A flat, greasy protein surface offers a binder plenty to bury but little to steer by. The target here, a DUF2203 family protein from Actinomycetota, poses that problem with a complication. Its helices present an apolar patch (L31, M38, A68, A69, L72) beside strand residues V81, V82 and F102, while charged residues (E6, K7, E76, E77, R83, E100) fringe the site. A good binder must fill the patch without burying unpaired charge, and use the rim for polar contacts.

Target sequence: MSEEEEKPIRHFSAEEANALLPSVAPLVEELRDAHALMEERQDEVTESIPTNGGGAVHREFREATSRAAKALGGLEELGLVVRDPSSGLVDFPAVREGQEVFLCWRLGEPSVAWFHPPETGFAGREPL

The binder was a nanobody, numbered sequentially along its chain rather than by an antibody scheme.

Starting nanobody: QVQLVESGGGLVQAGDSLRLSCAASGRTYIISAMAWFRQAPGKEREFVAAIGRLLPPPYYADSVRGRFTISKDNAKNTVNLRMNSLKSEDTAIYYCAAIRRSAIDGVTDPENYNYWGQGTQVTVSS

Predicted starting complex, target first:
Amino acid sequence: MSEEEEKPIRHFSAEEANALLPSVAPLVEELRDAHALMEERQDEVTESIPTNGGGAVHREFREATSRAAKALGGLEELGLVVRDPSSGLVDFPAVREGQEVFLCWRLGEPSVAWFHPPETGFAGREPL
Amino acid sequence: QVQLVESGGGLVQAGDSLRLSCAASGRTYIISAMAWFRQAPGKEREFVAAIGRLLPPPYYADSVRGRFTISKDNAKNTVNLRMNSLKSEDTAIYYCAAIRRSAIDGVTDPENYNYWGQGTQVTVSS
């Protein structure tokens, strides 16, 4: 495969990441909600007998999946990395002292105030 | 920026099981879905199964549904294909592939996949 098709990774400053939170937070909330509904309906879909047109449970599963995909796509278009839809955890790719790191934000936090290297994740995050 | 390496292929008898693994390395956080495709001699590459990094459920080609199971281990950045009840028509080179886009639509089309492994041979004798 050609590397010419690969898009560059956007890197954020803390200021840029914080400026995006009003746009990011609603998408993260939608993703969390849609993902939870999708998972709830997934078990019901796998246990049901298909009917003409799939019935209400199959329709609700498809709608929840579509909502989750749309929210996830919106976040990825902004350049974010979604880590955990259930808790609303996202990372902003960044560069610190010449090294790739992630600025870390979870739904409910007032600002982007943490970072971590790629290998440690949320548990190893440090204050900016 | 992503490398994929398959393993687990081999020669087995019809009715046997086999487990394929695909390990992703590099900037794996840009992957939205991973899939298995296969190609028999003289045939086009065909979709086998796919799974999203964040958005299950898995997808299966009709010819393998109920016999093959795709699963993921996000901690190890691996995707596995457990193949049960193998038939001679399952003989092919199996390729791991990965896609950057978040959309689940088009996961069966090989032209949508940005990264490919080198393939692993599965041969099912009768």

In the starting model, CDR2 covered the helices: L54 and L55 both packed on the target's L72. CDR1 placed R27 against E100 and Y29 against V81 and F102. CDR3 reached the rim, where R100 and Y115 met K7 and E6. Structures and outcomes alike were computed, not measured: each effect came from comparing how a structure prediction model scored the interfaces. Each step was judged against the template, the best design so far.

### Step 1: I30T and S102V

I30T in CDR1 was combined with S102V in CDR3. The pair underperformed the template in silico, and the starting design remained the template. I30 had only grazed the target's I9, while S102 had rested on L72. Neither new side chain was placed confidently, so the contacts could not explain the loss.

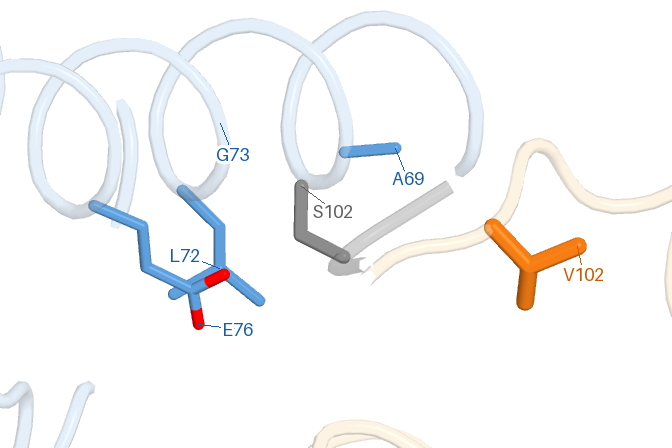
Close-up of S102V laid onto the earlier design's pose, with the old side chain in gray, the new one in orange, and the target's A69, L72, G73 and E76 in blue. Here and below, any dashes link polar atoms that lie close in one sampled model; only those that persist from model to model count as bonds in the text.

### Step 2: G52P and P57L

Both mutations fell in CDR2. Together they were predicted to strengthen binding, and the double mutant became the template. Position 52 had no steady target contact before or after. L57 stayed on the target's F61, as P57 had, perhaps with a more flexible apolar side chain to fit there. Nearby, the backbones of L54 and P56 gained hydrogen bonds to H35 and Q42, and S102 gained one to E76. The two mutations' shares cannot be separated.

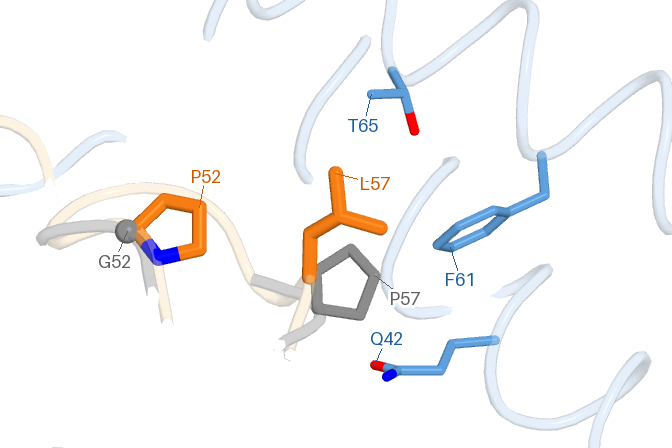
Close-up of P57L and G52P, with the target's Q42, F61 and T65 drawn.

### Step 3: L54A and Y115N

L54A trimmed CDR2, and Y115N changed CDR3. Predicted affinity rose, and this design became the template. A54 still packed on the target's L72 and V82 but gave up P85 and the backbone hydrogen bond to H35. N115 lost the hydrogen bond to E6. The binder also shifted: L55 now met H35, L57 met T65, and Y29 met P118. The smaller alanine may have allowed this resettling, though the pairing leaves that open.

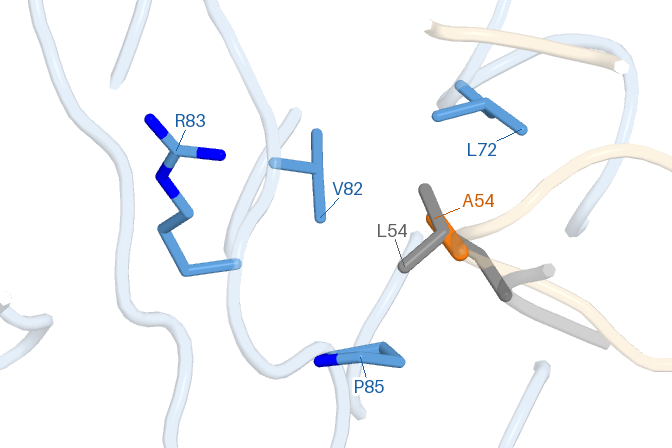
Close-up of L54A, with the target's L72, V82, R83 and P85 drawn.

### Step 4: S32R and L57E

S32R in CDR1 was joined by L57E in CDR2. The result was a large predicted loss, and the template stood. R32 did form a salt bridge with the target's E76, where S32 had made only slight contact. L57, however, had packed on T65 and A69, and E57 moved to F61. Placing a charge among largely apolar neighbors probably cost more than the new salt bridge returned.

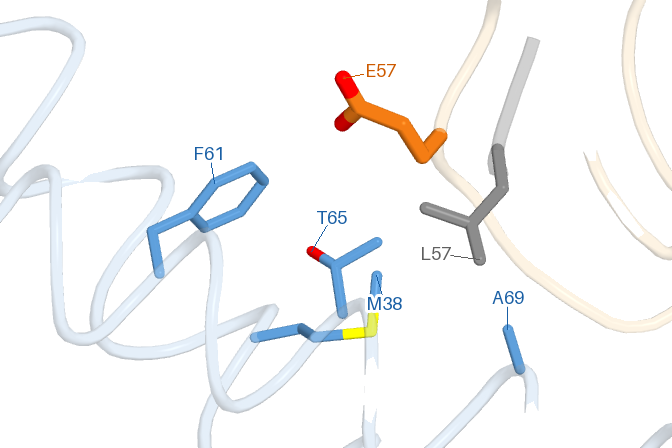
Close-up of L57E, with the target's M38, F61, T65 and A69 drawn.

### Step 5: S32R and L55P

S32R returned, this time with L55P in CDR2. The pair was predicted to be very harmful and was not carried forward. L55 had been central to the template, packing on the target's L31, H35, A68 and L72. Proline's smaller, more rigid side chain may fill that space poorly, but neither new residue was placed confidently, and S32R could have contributed.

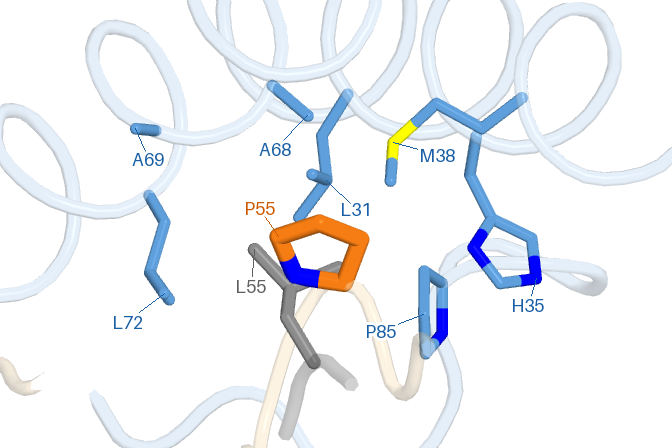
Close-up of L55P, with the target's L31, H35, M38, A68, A69, L72 and P85 drawn.

### Step 6: Y29I and R100D

Y29I altered CDR1, and R100D reversed a charge in CDR3. Predicted affinity fell sharply, so the template was kept. Y29 had packed on the target's F102 and P118, with a backbone hydrogen bond to R83, while R100 had formed a salt bridge with E6. An aspartate there would face E6 with like charge, a plausible source of some of the loss. The new side chains had no reliable placement.

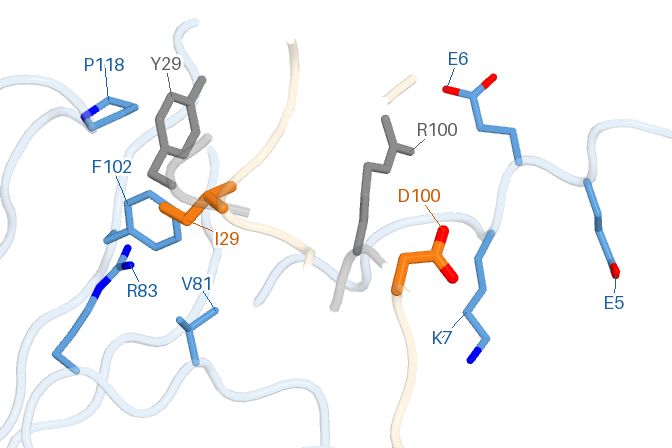
Close-up of Y29I and R100D, with the target's E5, E6, K7, V81, R83, F102 and P118 drawn.

### Step 7: A54L and L57P

Both CDR2 positions went back to their starting residues, leucine at 54 and proline at 57. The pair was predicted to weaken binding, and the template did not change. L54 recovered the target's P85 while keeping L72 and V82; P57 exchanged T65 and A69 for F61. More contact at 54 therefore did not bring a better result, and the loss cannot be assigned to either mutation.

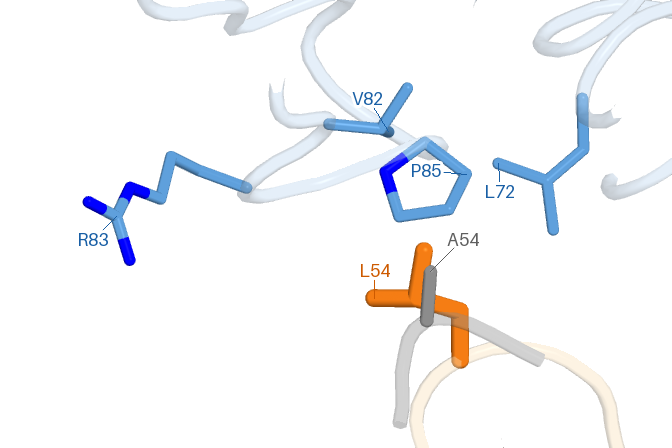
Close-up of A54L, with the target's L72, V82, R83 and P85 drawn.

### Step 8: L57F and I104T

L57F enlarged a CDR2 side chain, and I104T made a CDR3 one more polar. The design greatly underperformed in silico and was dropped. F57 packed on the target's M38 and F61 instead of T65 and A69. At 104, the backbone hydrogen bond to E76 disappeared, and T104 merely brushed A69. R100 also lost its salt bridge with E6. Phenylalanine's bulk may have forced part of this shift.

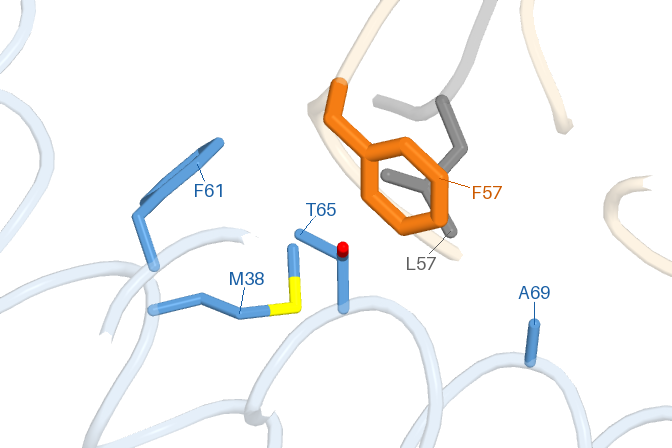
Close-up of L57F, with the target's M38, F61, T65 and A69 drawn.

### Step 9: A54G and R101L

A54G removed the last of the side chain at 54, and R101L replaced a CDR3 charge with an apolar group. The step brought a large predicted loss, leaving the template in place. A54 had packed on the target's L72 and V82, which glycine has no side chain to cover. R101 had packed on I9. Neither replacement was confidently positioned, so the explanation stays tentative.

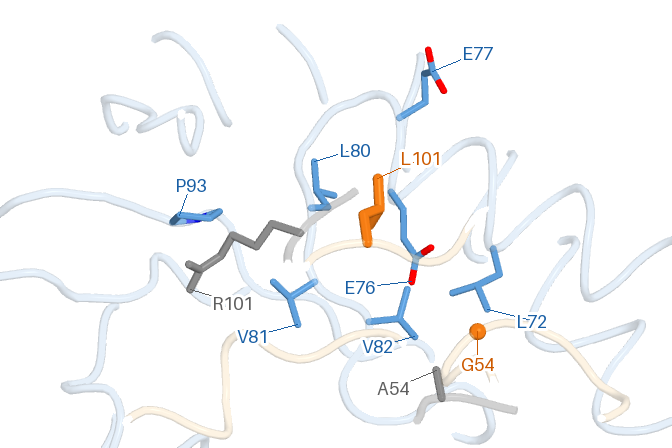
Close-up of R101L and A54G laid onto the earlier design's pose, with the target's L72, E76, E77, L80, V81, V82 and P93 drawn.

### Step 10: S32V and L57S

S32V in CDR1 accompanied L57S in CDR2. Binding was predicted to weaken greatly, and the template held. V32 grazed the target's E76 much as S32 had. S57, by contrast, made only faint contact with M38, F61 and T65, and L55 lost H35. A small polar serine probably could not replace leucine's apolar packing.

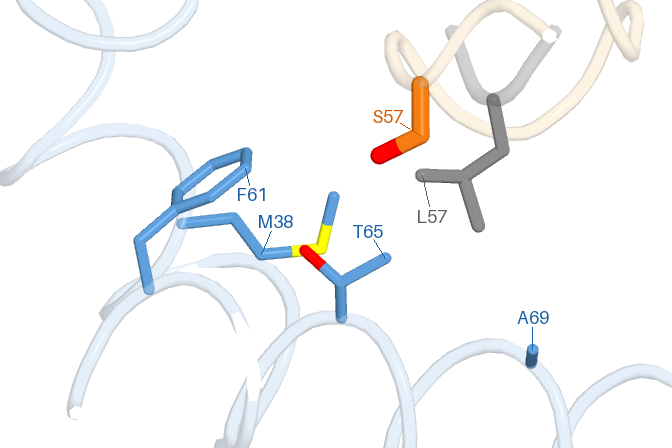
Close-up of L57S, with the target's M38, F61, T65 and A69 drawn.

### Step 11: R101N and N115Y

Both mutations were in CDR3, and N115Y restored the starting tyrosine. The pair outperformed the template in silico and replaced it. Y115 regained packing and a hydrogen bond at the target's E6. N101 gave up R101's packing on I9 for slight contact with K7, E76 and E77. In CDR1, R27 now packed on I9, and Y29 on V81 and P93. The recovered tyrosine contact may have helped, but R101N was not tested alone.

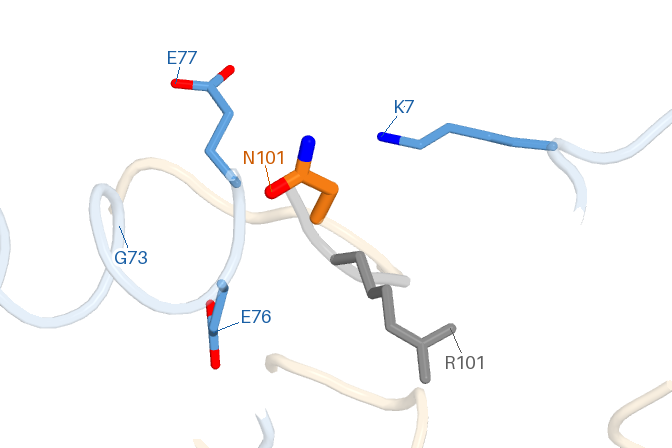
Close-up of R101N, with the old binder laid onto the new pose and the target's K7, G73, E76 and E77 drawn.

### Step 12: I30T and S102A

I30T reappeared, now with S102A. The pair was predicted to be very harmful, and the template stayed. Direct contacts scarcely changed: T30 still packed on the target's I9, and A102 still grazed G73 and E76. The visible losses lay elsewhere, as R27 left I9 and Y29 left V81 and P93. Why such modest substitutions should do this is unclear from the contacts.

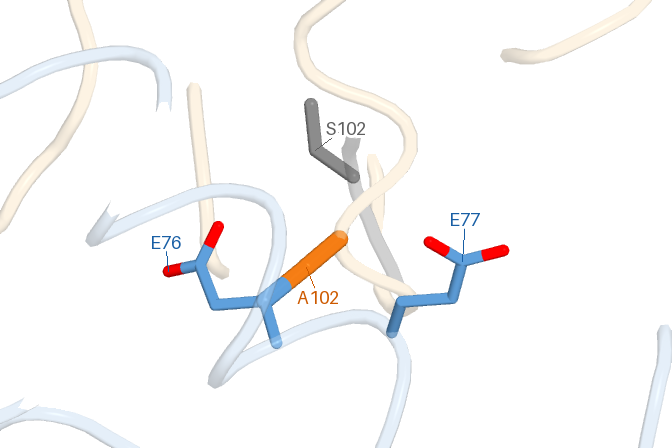
Close-up of S102A, with the old binder laid onto the new pose and the target's E76 and E77 drawn.

### Step 13: A54L and N101K

A54L was tried again, beside N101K in CDR3. Predicted affinity fell, and the template was retained. L54 added P85 and a backbone hydrogen bond to H35, while K101 had no steady target contact. Meanwhile R27 and I30 came away from the target's I9, and Y29 from P93. Leucine's extra bulk may have favored CDR2 contact at CDR1's expense.

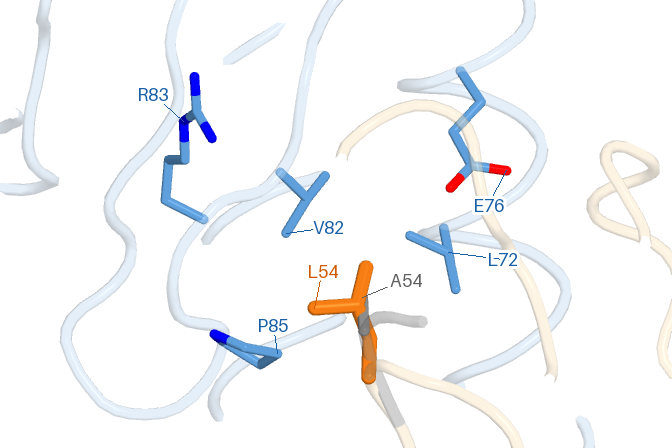
Close-up of A54L, with the target's L72, E76, V82, R83 and P85 drawn.

### Step 14: A54L and S102V

Here A54L was paired with S102V. The computed loss was large, and the template was unchanged. L54 made the same additional contacts as in the previous step, and CDR1 again lost I9 and P93. V102 lacked even the slight contact S102 had made with the target's G73 and E76. An apolar valine could not offer E76 a side-chain hydrogen bond, which may have added to the penalty.

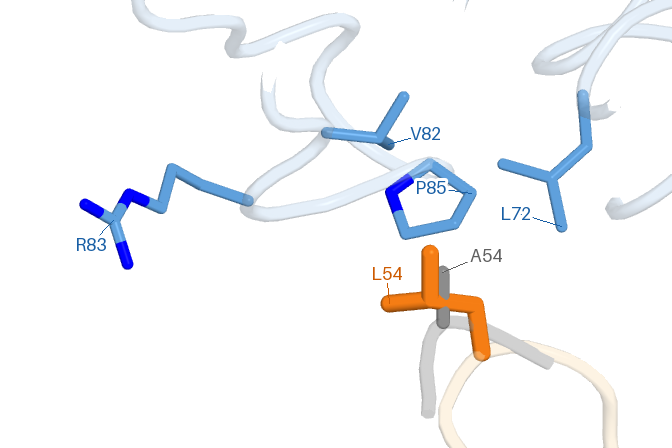
Close-up of A54L, with the target's L72, V82, R83 and P85 drawn.

### Step 15: A54L and I104V

A54L was combined with I104V, a slight shortening in CDR3. The pair was predicted to be very harmful, so the template survived. V104 still packed on the target's A69, as I104 had. L54 once more gained P85 and H35 while CDR1 lost I9 and P93. That recurring exchange is the clearest visible change, though the smaller valine may also have mattered.

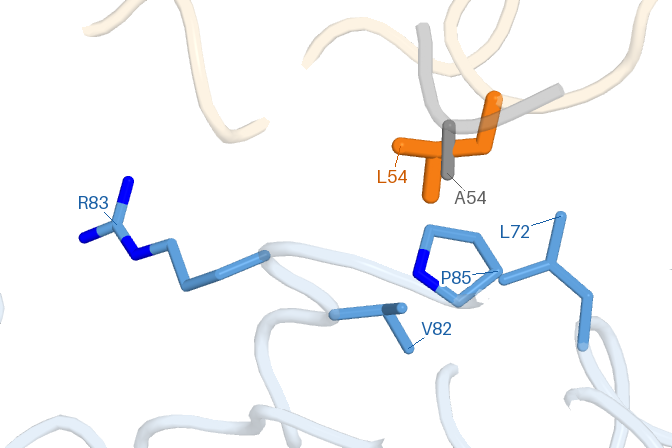
Close-up of A54L, with the target's L72, V82, R83 and P85 drawn.

### The final design

The best design was the one from step 11. It differed from the start by G52P, L54A, P57L and R101N, and was predicted to be far better, with a moderately confident interface.

Final nanobody: QVQLVESGGGLVQAGDSLRLSCAASGRTYIISAMAWFRQAPGKEREFVAAIPRALPLPYYADSVRGRFTISKDNAKNTVNLRMNSLKSEDTAIYYCAAIRNSAIDGVTDPENYNYWGQGTQVTVSS

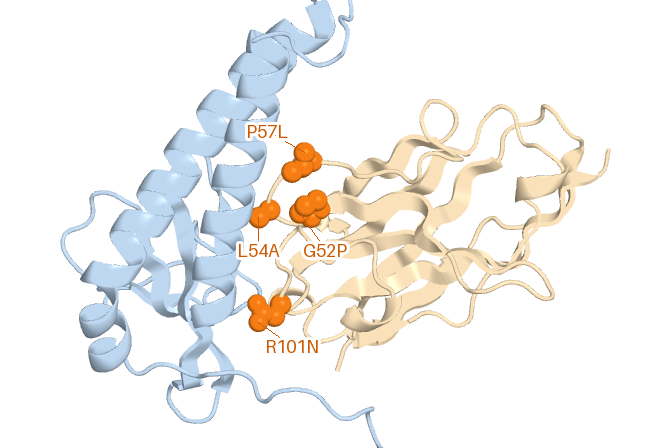
The whole final complex, with the target in pale blue, the binder in pale orange, and the side chains that differ from the start as orange spheres.

### What this target wants from a binder

The predictions favored an apolar CDR2 fitted to the helices. Leucine at 55 covered the target's H35, A68 and L72; the only alternative tried, proline, came with a large loss. Leucine was also favored at 57, where glutamate, proline, serine and phenylalanine all appeared in losing pairs. At 54, small but not absent seemed best: alanine was favored over leucine in every comparison and over glycine in one, always alongside another mutation.

In CDR1, the predictions favored keeping the aromatic Y29 against V81, P93 and F102, and I30 against I9. R27, never varied, paired with E100. S32 formed a hydrogen bond with E76 in the final model, and neither arginine nor valine improved matters there.

In CDR3, I104 suited A69 better than threonine or valine did, as far as paired tests can show. S102 was favored over valine and alanine, and N101 over arginine, leucine and lysine. R100 suited the rim near E6 and K7. Y115 offered E6 a hydrogen bond, yet its loss and its return both occurred in improving pairs, so its value is unsettled.

The main things to avoid were charge or lost apolar packing at 57, extra bulk at 54, and acid at 100. More contacts, even a new salt bridge, did not guarantee a better prediction. Most of these lessons rest on paired mutations, so single changes would be the natural next test.